Researcher: The target is a nuclear transport factor 2 family protein from Sciscionella, possibly just one domain, and the binder is a 72-residue minibinder.

Target sequence: MSNTPNAGQVLRNCVELLEQGQFTEAIERYYADDVVVEHAFGIADPSRWEGKRALLEHLANAGPSTAREFHVRNVVLYEGADPEVAIVEWDTEGVSAVGKPFKAANLLVARVRGGRIVHSRDYHDHLRLAAANDALPGLVEALS

Starting binder: MKNMTKEEFEKKFGVELVAFKDNIVLIESKSTGRYLSFKVYPEDKSYKLSNLKDSMDDEDLELIEKIFKELI

Computed backbone of the complex, before any changes:
């Protein structure tokens, strides 16, 4: 019998590692080498990463590790009819790199095969995060 | 990386330097093939791992310590 965690368990394990600040461990352990990750509401380029390395590089430059404080709240997991797919939502609260408090809602829809995420569509509150990092004017300029 | 190029860093430590920004270091170890990352806190002369320490072998831990000492 398979001892491979199902999609829901993989997502829960990832969020637990994220809350512990173990961002690289989560990707190493639970993401496929050829994973595709998309920011569904992505505003600026890039909003799609192909491969574990590209994802890790992105997270090191712009991910939760850049915050001074980072907390995960209100984790809710959903499993649907497709056993490969699960959805997790959570809130983040913290203090940005520039010292501003933030709260943001997050959701991701992941497809899991062989105990690893092979595709993820990630939904983040990009405007709140940009505002918290004093990046909103630059974002507005880029979209104008 | 004070007066050290990316290539010099990679040769010295046997790594591929994937990212280095805002005191966050992300490397790929050439000896183990693992991605390793940590954030340096210069004021405290400390670092915080983004890998579980229990899942790392002694070579990876020694590598992180050597890099950390170079950065502080």

Where does it sit?

Modeller: On a mostly helical patch, around target residues 21 to 29 and 52 to 67. All structures and binding changes here are computed predictions, not measurements.

Researcher: The first candidate swaps valine 18 to tyrosine, alanine 19 to phenylalanine and leucine 26 to methionine. On the binder's strands, Val18 touches target Arg53 and Glu57, Ala19 grazes the same helix, and Leu26 meets target Leu56 and Ala60. Does it bind better?

Modeller: No, predicted binding is far worse, with no reliable placement. Enlarging neighbouring side chains may crowd the helix, but no single swap can be blamed.

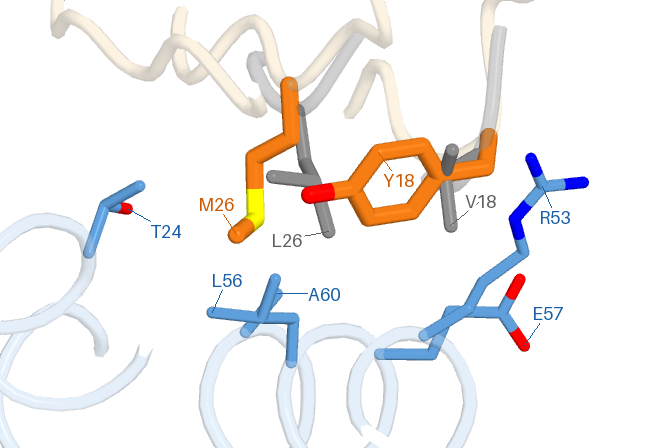
Leucine 26 to methionine and valine 18 to tyrosine near target Arg53, Leu56 and Ala60, with old side chains gray, new ones orange and target residues blue. Dashes in these pictures mark polar contacts in a single prediction; the text goes by what most predictions agree on, which may be fewer bonds.

Researcher: Does leucine 26 to phenylalanine, at that same contact, improve or worsen binding?

Modeller: Neither; it looks neutral in the model. The ring keeps both partners and reaches target Phe23, but contacts elsewhere are lost, perhaps cancelling the gain.

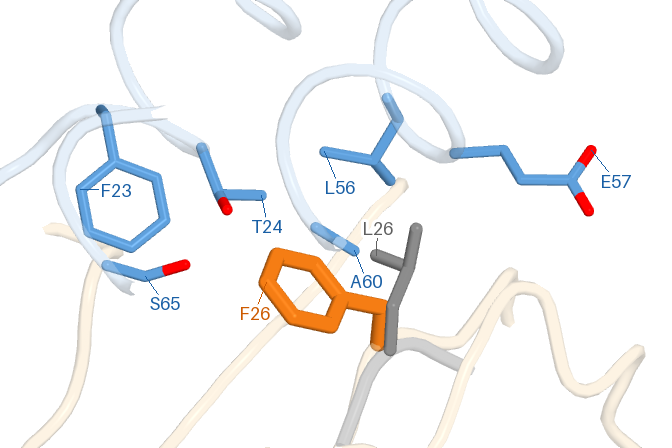
Leucine 26 to phenylalanine, with target Phe23, Leu56 and Ala60.

Researcher: Binder Ile24, on the second strand, rests against target Ala60, Ser65 and Thr66. Is isoleucine 24 to methionine worth synthesizing for tighter binding?

Modeller: Probably not; predicted binding barely moves. Methionine keeps target Ser65 and trades the others for Phe23, apparently an even exchange.

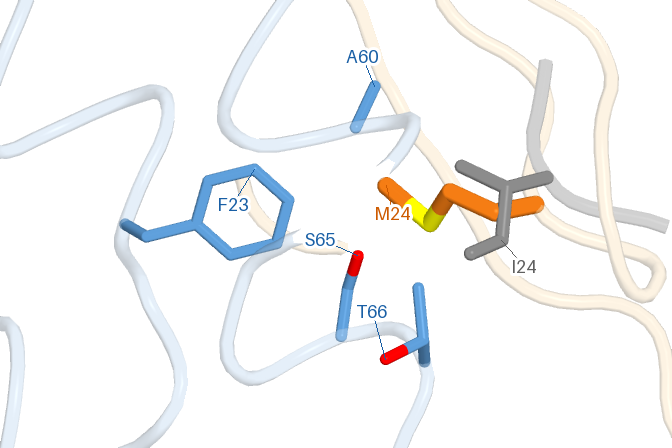
Isoleucine 24 to methionine, with target Phe23, Ser65 and Thr66.

Researcher: Take lysine 21 to arginine, leucine 26 to methionine and arginine 34 to glutamate. Binder Lys21 touches target Asn61, and binder Arg34 pairs with target Glu25. Does affinity fall?

Modeller: Yes, sharply in the prediction, and no dependable pose emerges. Glutamate would face a like charge, though Met26, shared with the first candidate, is also suspect.

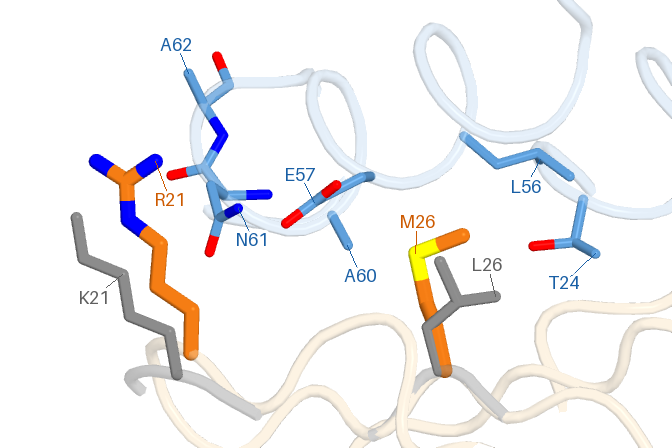
Leucine 26 to methionine and lysine 21 to arginine, overlaid on the earlier pose near target Leu56 and Asn61.

Researcher: Do methionine 4 to leucine and leucine 52 to aspartate compromise binding? Both sit in binder loops: Met4 has no steady contact, while Leu52 touches target Leu17, Gln22 and Glu25.

Modeller: No, they are a predicted improvement, and this becomes the working design. Binder Asp52 gives up target Leu17 but forms a salt bridge with Arg29. That may suit this polar edge, although Leu4, still without steady contact, could contribute indirectly.

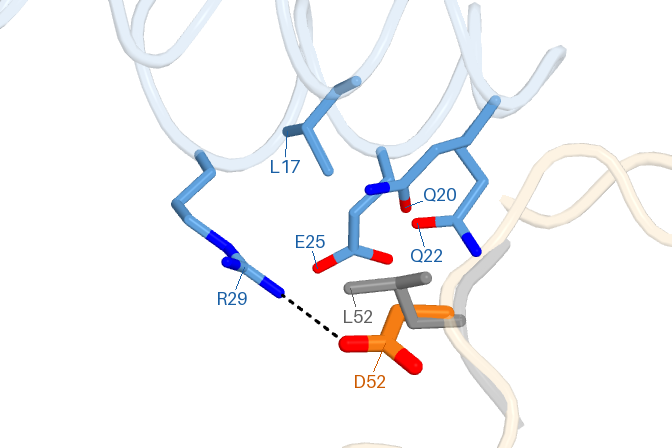
Leucine 52 to aspartate, with target Gln22, Glu25 and Arg29.

Researcher: Now leucine 26 to phenylalanine, tyrosine 35 to leucine and serine 50 to glutamate. Binder Tyr35, on the third strand, lies against target Glu28, Lys52, Arg53 and Leu56. Loop residue Ser50 bonds backbone to backbone with target residues 23 to 25. Is binding stronger?

Modeller: No, it is predicted to be much weaker, without a settled pose. Phe26 was tolerated alone, so suspicion falls on the lost tyrosine ring or the added charge.

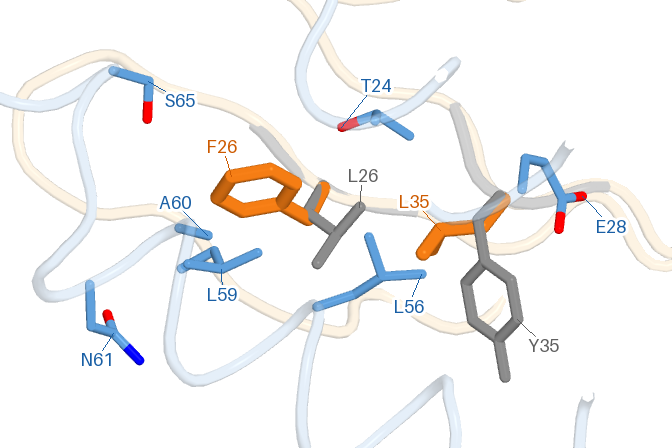
Tyrosine 35 to leucine and leucine 26 to phenylalanine, overlaid on the earlier pose near target Glu28 and Leu56.

Researcher: What about glutamate 16 to methionine, valine 18 to leucine and serine 50 to aspartate? Binder Glu16, on the first strand, pairs with target Arg53, which Val18 also touches. Better or worse?

Modeller: Far worse by prediction, with no trustworthy arrangement. Methionine cannot keep the salt bridge, and an acid again occupies position 50; either could matter.

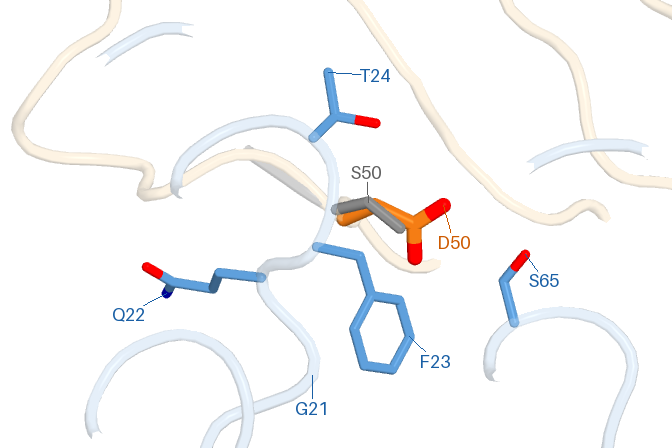
Serine 50 to aspartate, overlaid on the earlier pose near target Phe23 and Thr24.

Researcher: Is glutamate 16 to aspartate, with alanine 19 to phenylalanine and aspartate 52 to alanine, worth making? The old residues respectively pair with target Arg53, brush Ala60 and Asn61, and pair with Arg29.

Modeller: Likely yes; predicted binding improves, and all three swaps carry forward. Binder Asp16 keeps its bridge, while Phe19 covers target Glu57, Ala60 and Asn61, plausibly burying more helix surface. Binder Ala52 retains a backbone bond to target Glu25, so the lost Arg29 bridge appears dispensable. The credit can't be divided.

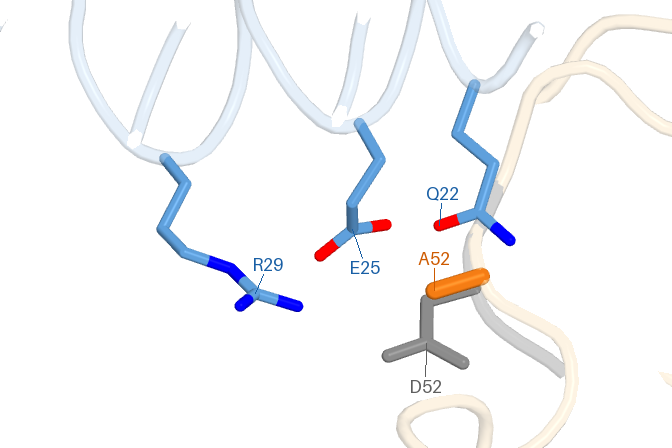
Aspartate 52 to alanine, with target Gln22, Glu25 and Arg29.

Researcher: Besides its backbone bonds, binder Ser50 now hydrogen-bonds to target Thr24. Does serine 50 to phenylalanine reduce affinity?

Modeller: No, it raises predicted affinity and joins the working design. The backbone bonds remain, and the ring settles against target Phe23 and Ser65. Covering that surface probably outweighs the lost hydrogen bonds, the serine's and one from binder Lys39.

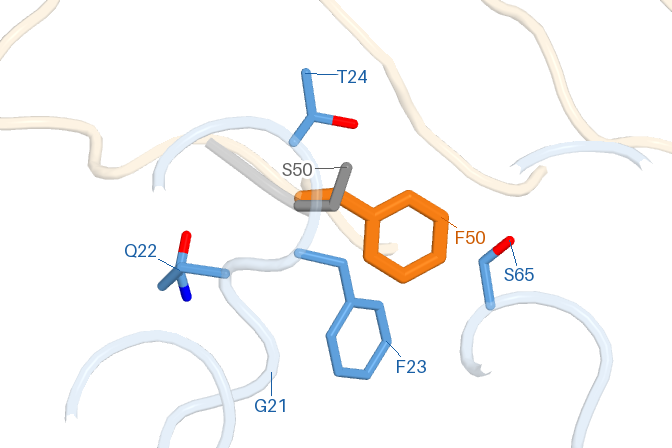
Serine 50 to phenylalanine, with target Phe23, Thr24 and Ser65.

Researcher: Do lysine 21 to glutamate and leucine 49 to phenylalanine compromise binding? Binder Lys21 now only skims target Asn61, and Leu49, on the fourth strand, skims target Gly21 and Gln22.

Modeller: Yes, badly, in the model. The binder docks differently, with Glu21 pairing with target Arg53 and Phe49 meeting target Ser65. These contacts seem a poor replacement for the earlier fit.

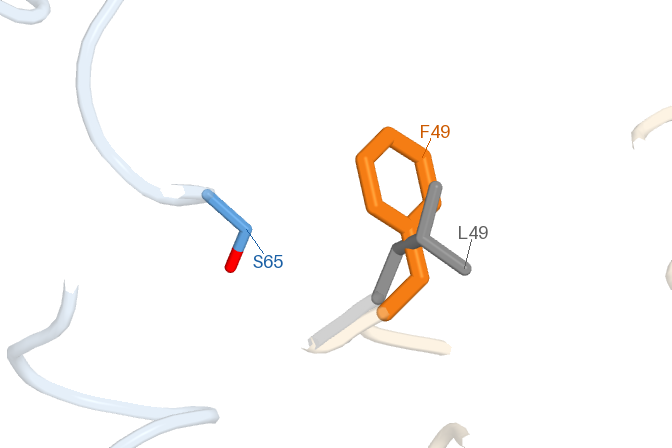
Leucine 49 to phenylalanine near target Ser65, with the old binder overlaid on the new pose.

Researcher: Does tyrosine 35 to lysine, against target Glu28, Lys52, Arg53 and Leu56, strengthen binding?

Modeller: No, predicted binding plunges and the pose becomes uncertain. A broad ring probably suits those long side chains, whereas lysine covers less and brings positive charge beside two basic residues.

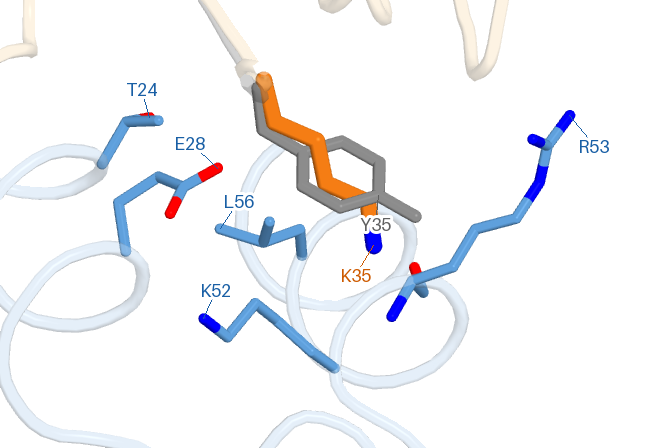
Tyrosine 35 to lysine, overlaid on the earlier pose near target Glu28, Lys52 and Arg53.

Researcher: Do leucine 26 to isoleucine and phenylalanine 50 to alanine help or hurt? The old residues cover target Leu56 and Ala60, and Phe23 and Ser65, respectively.

Modeller: They are expected to hurt greatly, leaving no credible pose. Alanine removes the ring, but small serine once held a pose there, so isoleucine's different branching may matter too.

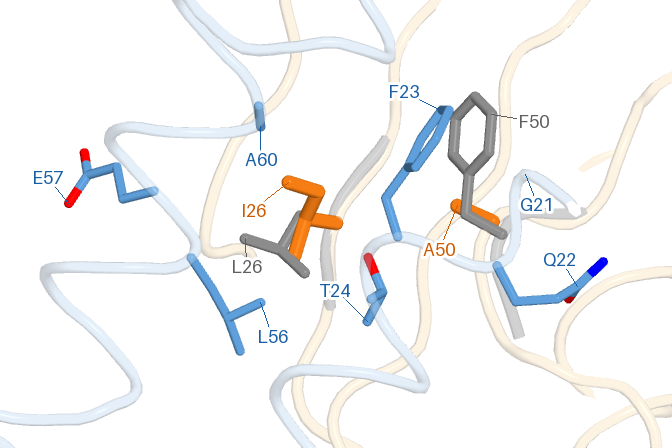
Phenylalanine 50 to alanine and leucine 26 to isoleucine, overlaid on the earlier pose near target Phe23 and Leu56.

Researcher: Is phenylalanine 50 to tryptophan with asparagine 51 to aspartate worth synthesizing? Binder Asn51, next to that ring, touches target Thr24 and bonds through its backbone to Gln22.

Modeller: No, it is predicted to bind far worse. Tryptophan reaches further, to target Leu56, Leu59 and Ala60, and aspartate bonds to target Phe23 and Thr24. But position 50's backbone bonds vanish and binder Ile24 leaves target Ser65 and Thr66, suggesting the extra contacts cost the original alignment.

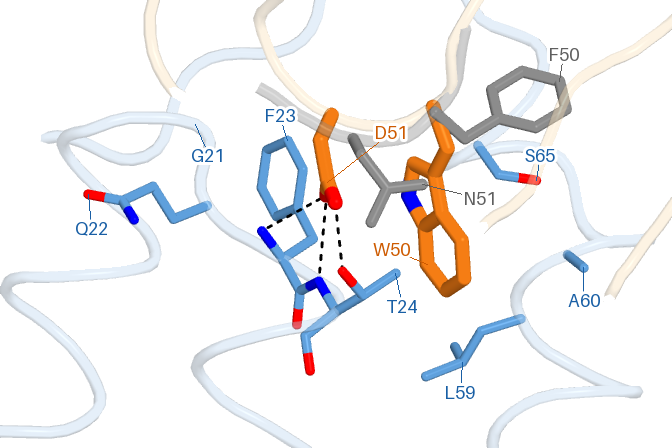
Phenylalanine 50 to tryptophan and asparagine 51 to aspartate near target Phe23 and Thr24, with the old binder overlaid on the new pose.

Researcher: Binder Ser37, on the third strand, hydrogen-bonds to target Thr24. Does serine 37 to isoleucine lower affinity?

Modeller: Yes, predicted affinity drops steeply, with no convincing pose. Isoleucine has no hydroxyl and is probably too bulky here.

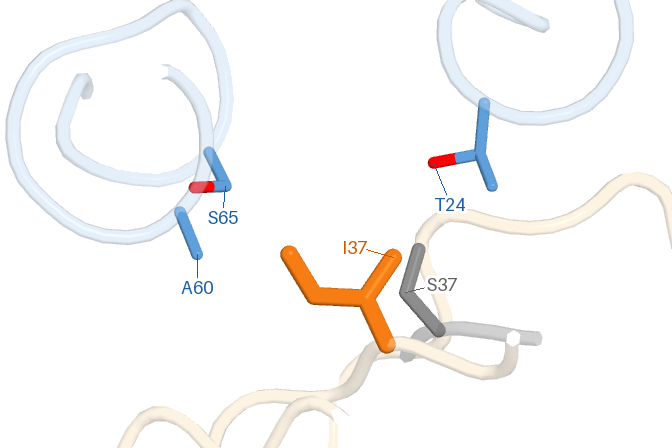
Serine 37 to isoleucine, with target Thr24, Ala60 and Ser65.

Researcher: Does arginine 34 to lysine, at the third strand's bridge to target Glu25, compromise binding?

Modeller: No, it roughly matches the working design in the model and isn't kept. Lysine preserves the bridge and touches target Glu28, so either positive side chain seems adequate.

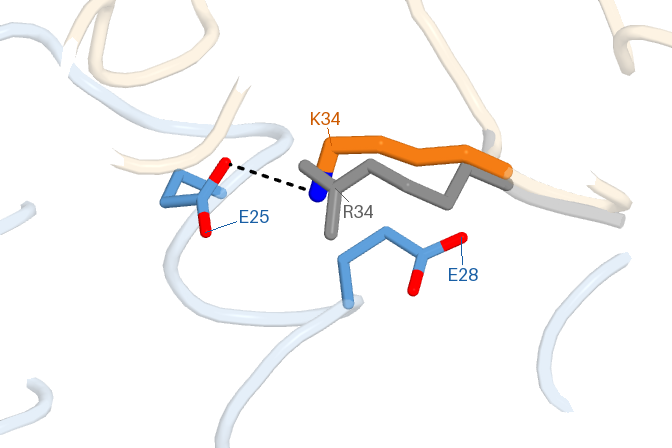
Arginine 34 to lysine, with target Glu25 and Glu28.

Researcher: Consider isoleucine 24 to tyrosine, leucine 26 to phenylalanine and tyrosine 35 to leucine. The old residues line the target from Lys52 to Thr66. Does binding rise?

Modeller: No, it falls heavily in the prediction, and no pose is secure. Losing Tyr35 is again suspect, though two new rings may also crowd each other.

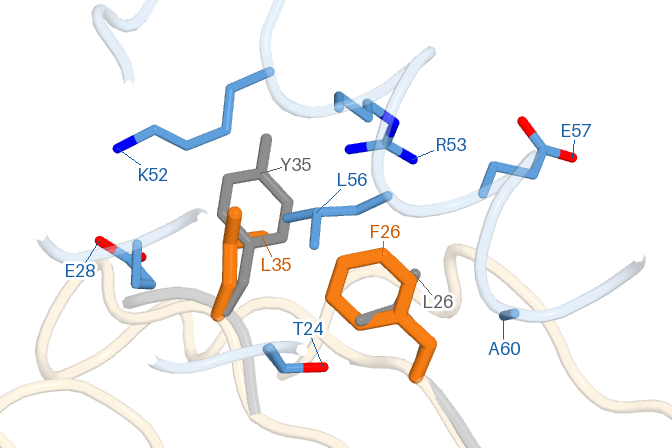
Tyrosine 35 to leucine and leucine 26 to phenylalanine, overlaid on the earlier pose near target Arg53, Leu56 and Ala60.

Researcher: Do tyrosine 35 to histidine and phenylalanine 50 to threonine, replacing the rings on target Leu56 and Phe23, improve or worsen binding?

Modeller: They greatly worsen predicted binding, with no clear placement. Both replacements are smaller and more polar, probably leaving those surfaces poorly covered.

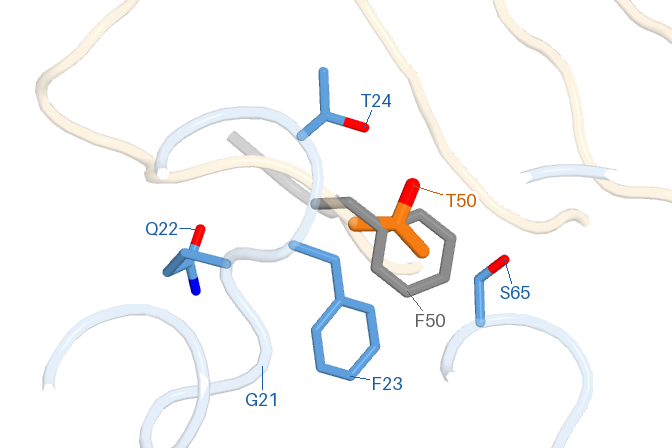
Phenylalanine 50 to threonine, overlaid on the earlier pose near target Phe23 and Ser65.

Researcher: Which design comes out best overall?

Modeller: The one carrying Leu4, Asp16, Phe19, Phe50 and Ala52. Its modelled interface is confident, and it is predicted to bind far better than the start.

Final sequence: MKNLTKEEFEKKFGVDLVFFKDNIVLIESKSTGRYLSFKVYPEDKSYKLFNAKDSMDDEDLELIEKIFKELI

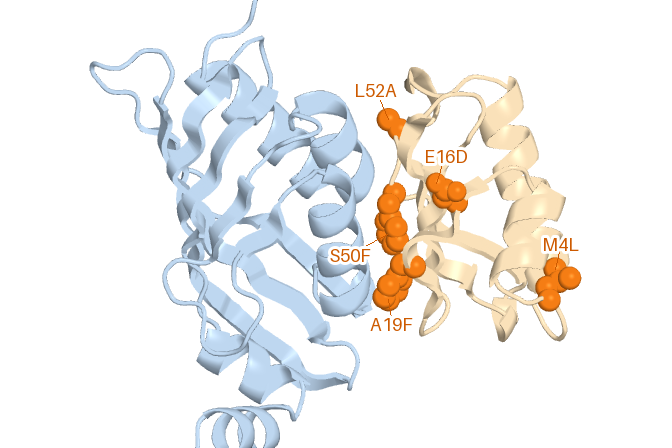
The final complex, target pale blue and binder pale orange, with side chains that differ from the start as orange spheres.

Researcher: So what does this target want?

Modeller: The predictions favor binder Tyr35 across target Lys52, Arg53 and Leu56, and Phe50 against target Phe23, with its loop's backbone bonds intact. They favor small, polar Ser37 beside target Thr24, acids at binder 16 and 28 facing target Arg53, and a positive residue at binder 34 facing target Glu25. Hydrophobic side chains at binder 18, 19, 24 and 26 cover the stretch from target Arg53 to Thr66, while alanine suffices at binder 52.

They disfavor lysine at binder 35 and isoleucine at 37. On weaker evidence from combined swaps, avoid other replacements of Tyr35, methionine at 26, a reversed charge at 34, acids or tryptophan at 50, and extra contacts that shift the pose.